Side-chain chemistry at the interface between a minibinder and a GntR family regulator

The site on the target, a GntR family transcriptional regulator from Anaerococcus, posed a problem of mixed chemistry. Aromatic and aliphatic side chains lay alongside acidic and basic ones, so a binder had to cover nonpolar surface without stripping water from charges that it could not pair.

The target sequence, possibly a single domain of the protein, was: MFELNPNSDTPLYMQIVEQTKLAIAKGYFRNGDKYPSVRELSRELLINQATVSKAFKELDKQGIIETKAGIGTFISFDDSKISERIKEMSKKLQDDLIEARYLGITLDEIIAMYEKAGDYNDR

The starting minibinder, of 64 residues, was: PSKGTLPYVIAKMHIKNALARNGVDPDDPEEQRRVAERLASKGLPFDFTAAEADAATREVLAEQ

Here is the predicted structure of the unmutated complex.
């Protein structure tokens, strides 16, 4: 569920960050896509601009968005920032795949898991 | 997902970005409507009902 929960232990700005990353993983945003402005997102969600701005700073730090002055905010993957995160994730994934093979999880099952992570219709 | 939620905002942006990617003429409302409706008929993100998908699509087309 992509709902924001003010009662969560996760700060609201990080919830926006994580849900944006989930939307990218599910194919709702691609590199180069326009992302809402701070003002637009604040208005649509009724969240103060300071919180939304903090989410934008974090997304920029992680190499996910870029604001182009006078044009807007876009999904823009910074290869150097993302490459470091890919390297770390690849190491963790490799370790998990070794264990998966030991436990008898098949390649077809792994492929299905991967495809489900990008699927609009989770079942 | 209802209006005023993050999924709703993301779905509207998904439609807007698809119109841009397909090179839909911003001065051709009929082409915009046809493409946006086709996208919505394939299913919007986040388990939108048909009524919710129609509302989001209408908002995007009105804002173009």
């Amino acid at each position: 569920m992509f709902e924001l929960n003010p009662n969560s232990d996760t700060p609201l700005y990080m919830q926006i960050v994580e849900q944006t990353k989930l939307a990218i993983a599910k194919g709702y945003f691609r590199n180069g896509d326009k992302y809402p402005s701070v003002r637009e997102l604040s208005r649509e969600l009724l969240i103060n601009q300071a919180t939304v701005s903090k989410a934008f700073k974090e997304l920029d730090k992680q190499g996910i968005i870029e604001t182009k002055a006078g044009i807007g905010t876009f999904i823009s993957f910074d290869d150097s920032k993302i490459s470091e995160r890919i390297k770390e994730m690849s190491k963790k994934l490799q370790d998990d795949l070794i264990e998966a093979r030991y436990l008898g999880i098949t390649l077809d099952e792994i492929i299905a898991m991967y495809e489900k992570a990008g699927d609009y219709n989770d079942r | 997902p209802s209006k005023g939620t993050l999924p709703y905002v993301i779905a509207k942006m998904h439609i807007k970005n698809a119109l841009a990617r397909n090179g839909v003429d911003p001065d051709d409302p009929e082409e915009q409507r046809r493409v946006a409706e086709r996208l919505a008929s394939k299913g919007l993100p986040f388990d939108f009902t048909a009524a919710e998908a129609d509302a989001a699509t209408r908002e995007v087309l009105a804002e173009q």

In the starting model, the binder's first helix laid Leu6, Pro7, Val9, Ile10 and Met13 against the target. Binder Lys12 and Arg21 formed salt bridges with target Glu44 and Asp33, respectively, and Asn17 hydrogen-bonded to the target backbone. From a binder loop, Pro45 and Phe46 reached target Tyr28.

All structures and outcomes described here were computed, and none was measured. Each variant was made from the current lead, the best design up to that point, and compared with it.

(1) Gly4Asn + Leu6Thr + Arg21Ile was predicted to impair binding severely. In the current lead, Leu6 rested against target Gln19 and Leu45, Arg21 paired with target Asp33, and Gly4 only grazed the surface. The variant could not be placed reliably. Losing nonpolar bulk and a salt bridge was a plausible cause, but the changes could not be judged separately.

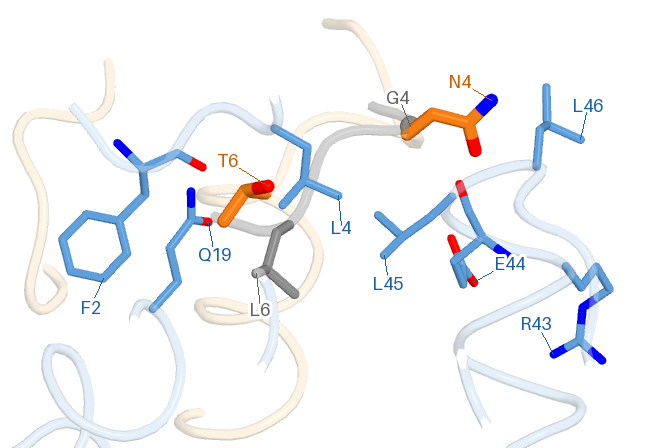
Leu6Thr and Gly4Asn, overlaid on the earlier pose near target Gln19, Glu44 and Leu45, with old side chains gray, new ones orange and target residues blue. Dashes in these pictures mark polar contacts in a single prediction; the description keeps to bonds found in a majority of the models.

(2) Asp47Asn was predicted to be harmless but brought no gain, and it was not kept. Neither the acid nor the amide at this loop position made a lasting contact with the target, which probably explained why the charge mattered little.

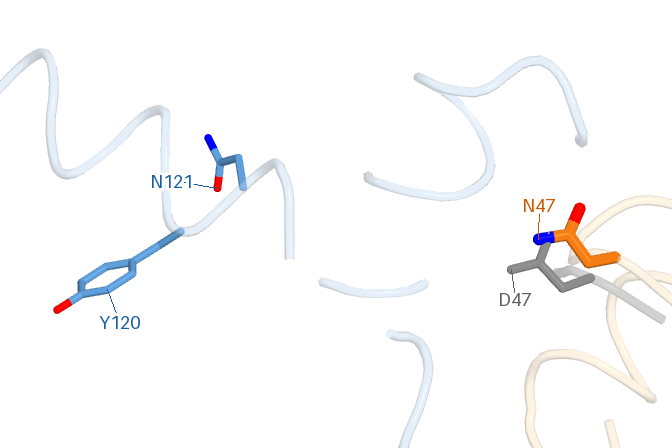
Asp47Asn, shown with target Tyr120 and Asn121.

(3) With Leu6Gln, the binder was less likely to bind, by the model. Leucine had met target Gln19 and Leu45, whereas the glutamine variant had no dependable bound arrangement. This suggested that a polar amide was a poor substitute for hydrocarbon beside the target's leucine.

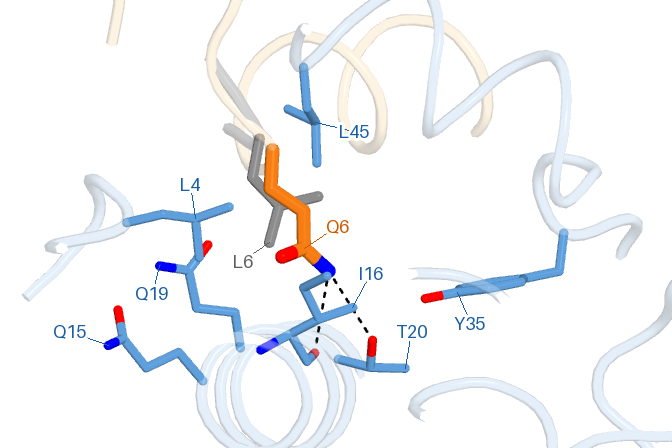
Leu6Gln among target Leu4, Gln19 and Leu45.

(4) Lys12Asn left predicted binding about the same and was not adopted. The salt bridge to target Glu44 disappeared and the binder shifted. Its Val9 gained target Leu45 and its His14 gained Tyr28 and Phe29, while Ile10 and Met13 gave up some packing. The new contacts may have offset the losses.

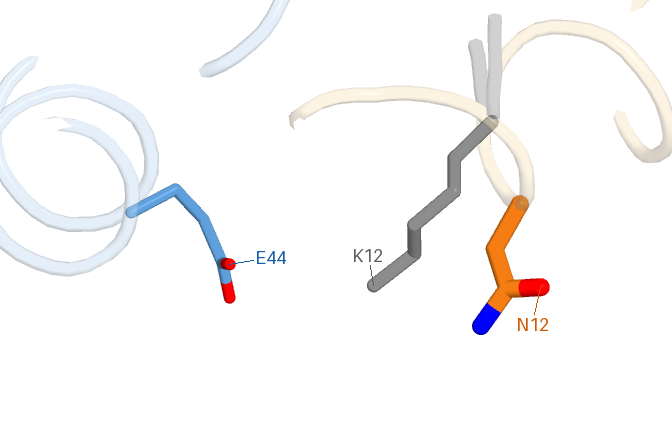
Lys12Asn, shown with target Glu44.

(5) The Leu6Ile + Asn17His + Phe46Leu variant was predicted to bind more weakly. It altered the leucine beside target Leu45, the amide bonded to the backbone of target Lys34, and the ring lying against target Phe2 and Tyr28. No trustworthy complex emerged to show which change mattered.

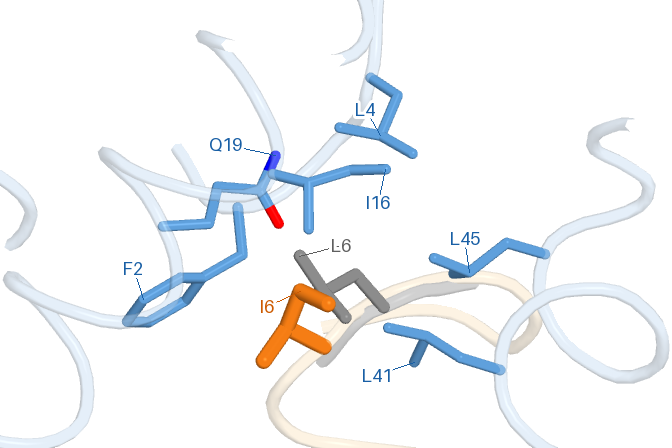
Leu6Ile near target Gln19, Leu41 and Leu45.

(6) Gly4Tyr was predicted to be harmful. The loop glycine had only brushed target Glu44 and Leu45, and the variant's placement was uncertain. A large ring may have crowded this edge, or the loop may have needed glycine's flexibility.

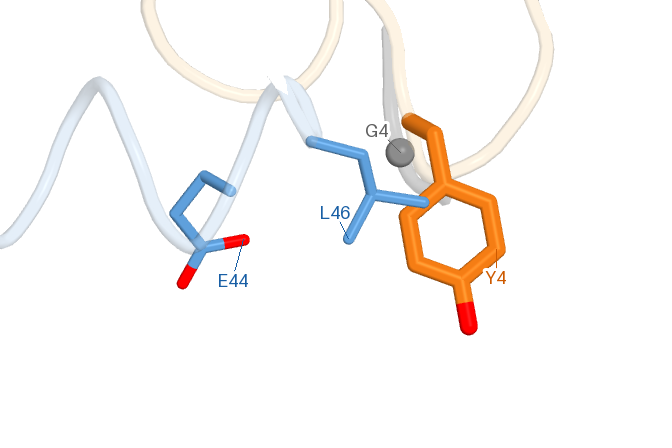
Gly4Tyr beside target Glu44 and Leu46.

(7) Phe46Tyr was predicted to improve binding, and this variant became the current lead. Tyrosine lay against target Phe2 and Tyr28, just as phenylalanine had. The added hydroxyl made the ring's tip more polar while preserving aromatic packing, but no new contact explained the gain.

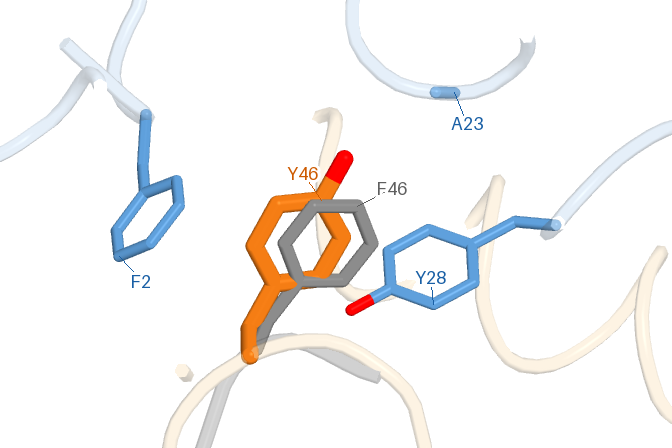
Phe46Tyr with target Phe2, Ala23 and Tyr28.

(8) For Lys3Pro + Lys12Arg + Met13Gln, the model predicted weaker binding. Arg12 kept the salt bridge to target Glu44. Gln13 retained methionine's contacts with target Phe29, Lys34, Tyr35 and Pro36 and added a hydrogen bond to the Lys34 backbone. Loop position 3 had no persistent partner before or after, so the contacts did not account for the decline.

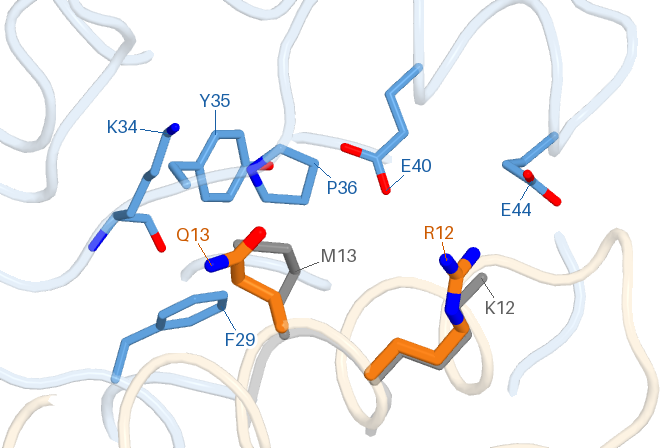
Met13Gln and Lys12Arg with target Phe29, Lys34, Pro36 and Glu44.

(9) Thr5Asp + Val9Ile + Ile15Arg made binding less likely, by the model. Val9 had fitted against target Pro36, Leu41 and Glu44, but isoleucine reached only Glu44, and neither Asp5 nor Arg15 engaged the target steadily. The binder moved, exchanging contacts along its first helix. The larger residue at position 9 may have fitted poorly, although it was not tested alone.

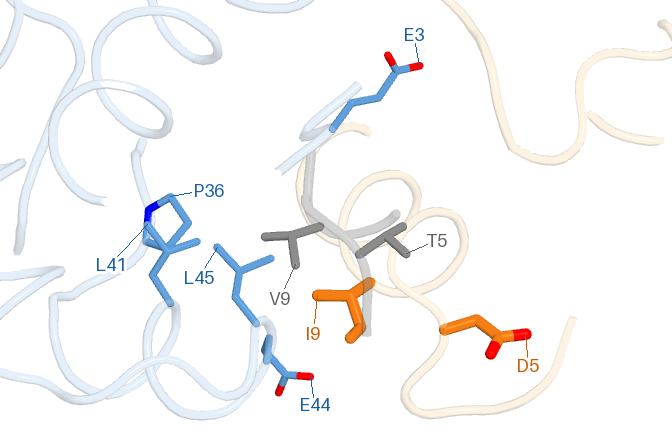
Val9Ile and Thr5Asp with target Glu3, Pro36, Leu41 and Glu44.

(10) Val9Lys + Ile10Tyr + Arg21Glu was predicted to be very harmful, and no reliable complex was obtained. Lysine put a charge where valine had met target Leu41, and tyrosine added bulk where isoleucine had met target Ala23 and Phe29. Glutamate reversed the charge facing target Asp33. Any of these could have contributed.

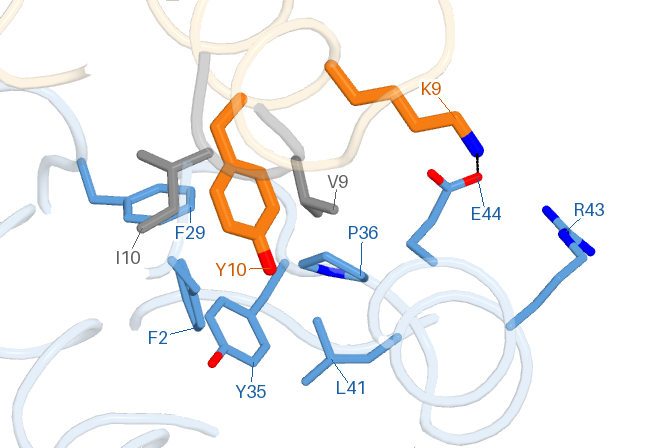
Ile10Tyr and Val9Lys near target Phe29, Pro36, Leu41 and Glu44.

(11) Arg21Lys was predicted to impair binding. Arginine had paired with target Asp33 while lying against target Arg30, despite their like charges, and the lysine variant could not be positioned with confidence. Positive charge alone therefore seemed insufficient, perhaps because the flat guanidinium group offers reach, stacking and hydrogen-bond geometry that lysine lacks.

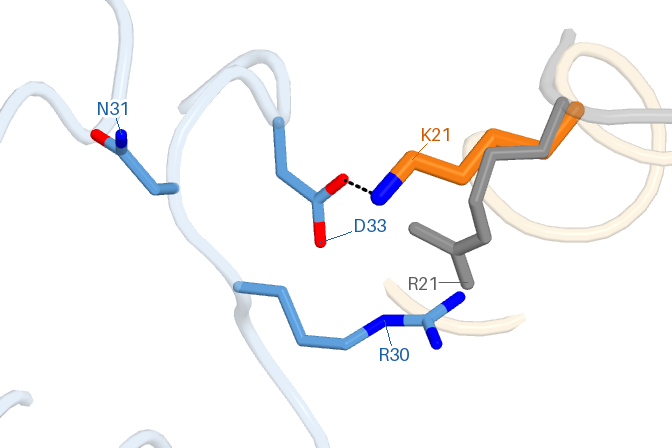
Arg21Lys with target Arg30, Asn31 and Asp33.

(12) Ile10Val + Pro45Arg + Tyr46Arg made little difference to predicted binding, and the current lead stood. Positions 45 and 46 lost their contacts with the target's aromatic rings, but Arg46 hydrogen-bonded to the backbone of target Lys26, and binder Asp47 formed a salt bridge with that lysine. Val10 touched target Phe2, Ala23 and Tyr28, and binder Leu44 also reached Tyr28. The loop apparently traded one set of interactions for another.

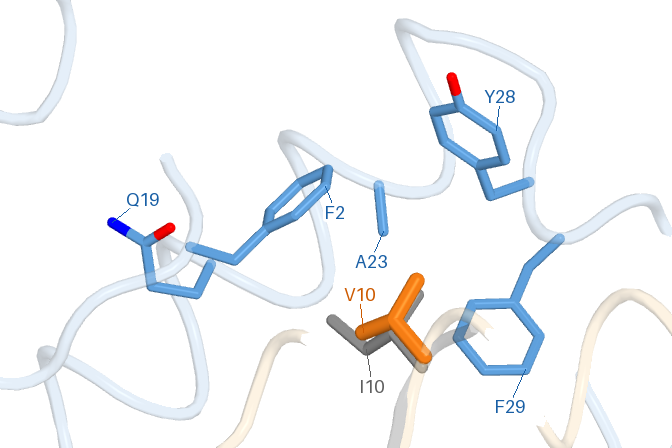
Ile10Val among target Phe2, Ala23, Tyr28 and Phe29.

(13) The Asn17Arg variant was less likely to bind, by the model. Asparagine had sat against target Asp33 and Lys34, hydrogen-bonding to the latter's backbone. The variant's bound geometry was unresolved, but arginine was probably too long to reproduce that close bond, even with an acid nearby.

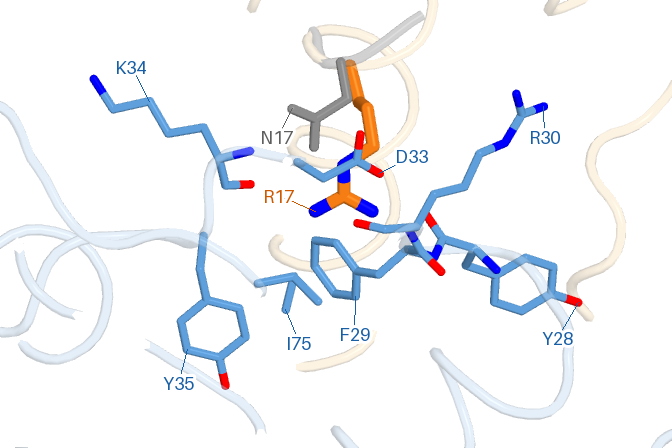
Asn17Arg, overlaid on the earlier pose near target Arg30, Asp33 and Lys34.

(14) With Lys12Arg + Met13Gln + His14Val, the binder was predicted to bind far more tightly, and it became the current lead. Arg12 bridged to target Glu40 as well as Glu44, and Gln13 kept methionine's neighbours. Val14 exchanged histidine's hydrogen bond to the target Tyr28 backbone for packing against Tyr28 and Phe29. In the binder loop, Asp47 gained a hydrogen bond to Tyr28 and Thr49 met target Gly27, while Pro45 left Tyr28 and Tyr46 left target Phe2. Variant 8 had shared Arg12 and Gln13, so the contrast lay in adding Val14, retaining Lys3, or both. Better nonpolar cover of the target's rings by valine was a reasonable inference, though unproven.

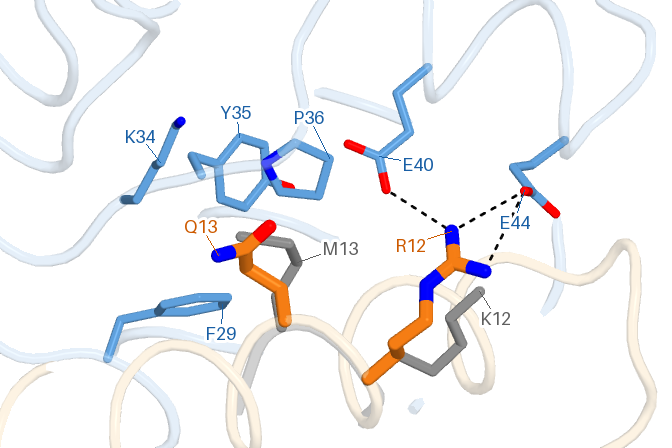
Met13Gln and Lys12Arg with target Phe29, Tyr35, Glu40 and Glu44.

(15) Lys16Arg was predicted to be neutral and was not carried forward. Arginine formed a salt bridge with target Glu40, where lysine had no stable partner. Binder Arg12 already engaged that acid in the current lead, so further pairing may have added little.

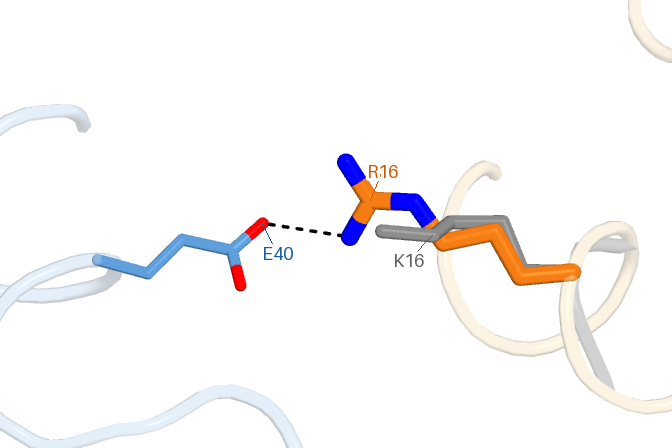
Lys16Arg, shown with target Glu40.

(16) Ile10Arg was predicted to weaken binding greatly. Isoleucine had nestled among target Met1, Tyr28 and Phe29, and the variant found no convincing placement. Burying a long, charged side chain in this nonpolar patch was the likely penalty.

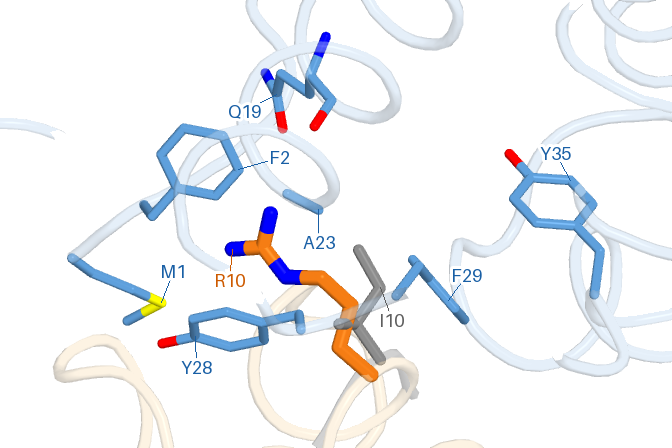
Ile10Arg among target Met1, Tyr28 and Phe29.

(17) Ile10Val + Gln13Ile + Phe48Ser was predicted to be harmful. Val10 still met target Tyr28 and Phe29, and position 48 remained marginal, but Ile13 lacked glutamine's contacts with target Lys34 and Tyr35. Binder Val9 also lost target Pro36 and Leu41, and Arg12 lost Glu40. Since Val10 had been tolerated in variant 12, branching at position 13 was a plausible cause, as was an effect of Ser48 on the binder's fold.

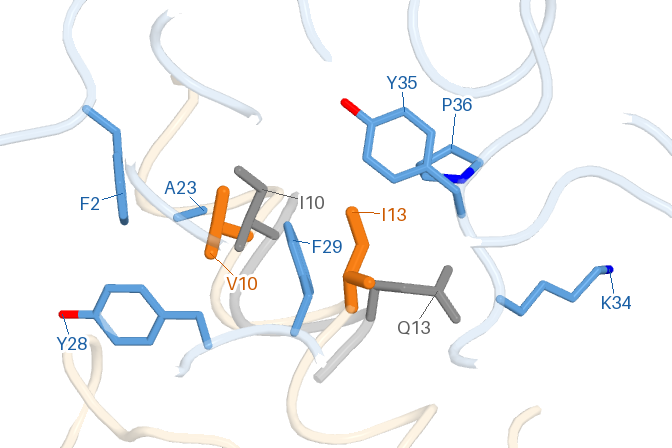
Gln13Ile and Ile10Val with target Tyr28, Phe29, Lys34 and Tyr35.

The best design overall was variant 14, which carried Lys12Arg + Met13Gln + His14Val + Phe46Tyr. Its interface was modelled with confidence, and it was predicted to bind far more tightly than the starting design.

Its sequence was: PSKGTLPYVIARQVIKNALARNGVDPDDPEEQRRVAERLASKGLPYDFTAAEADAATREVLAEQ

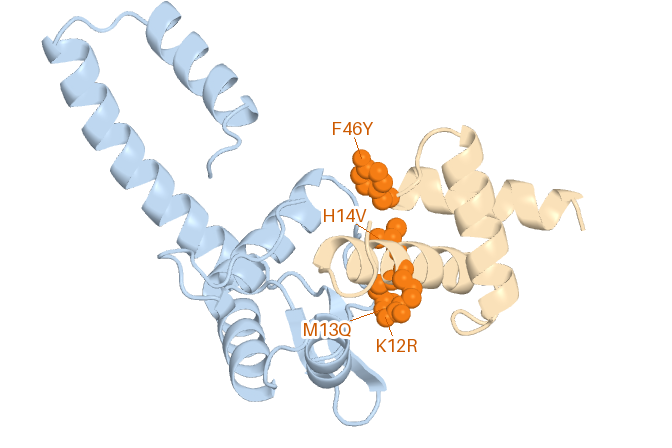
The final complex, with the target pale blue, the binder pale orange and side chains that differ from the start as orange spheres.

Against this target, the predictions favored a helix with an aliphatic face: Leu6 against target Leu4, Gln19 and Leu45, Val9 against Pro36 and Leu41, and Ile10 and Val14 over Tyr28 and Phe29. At binder position 13, methionine or glutamine, both unbranched near the backbone, spanned target Phe29 and Lys34 to Pro36. The preferred polar residues were Asn17 for the target Lys34 backbone and Arg21 for target Asp33. Arg12 reached target Glu40 and Glu44 in the best design, although removing or adding a salt bridge at these acids had little predicted effect by itself. In the loop, tyrosine was favored over phenylalanine at position 46, beside target Tyr28.

The predictions argued against glutamine at binder position 6, a bulky ring at 4, arginine at 17 and even lysine at 21. Among single changes, they most strongly disfavored placing arginine's charge at position 10, against the target's aromatic patch.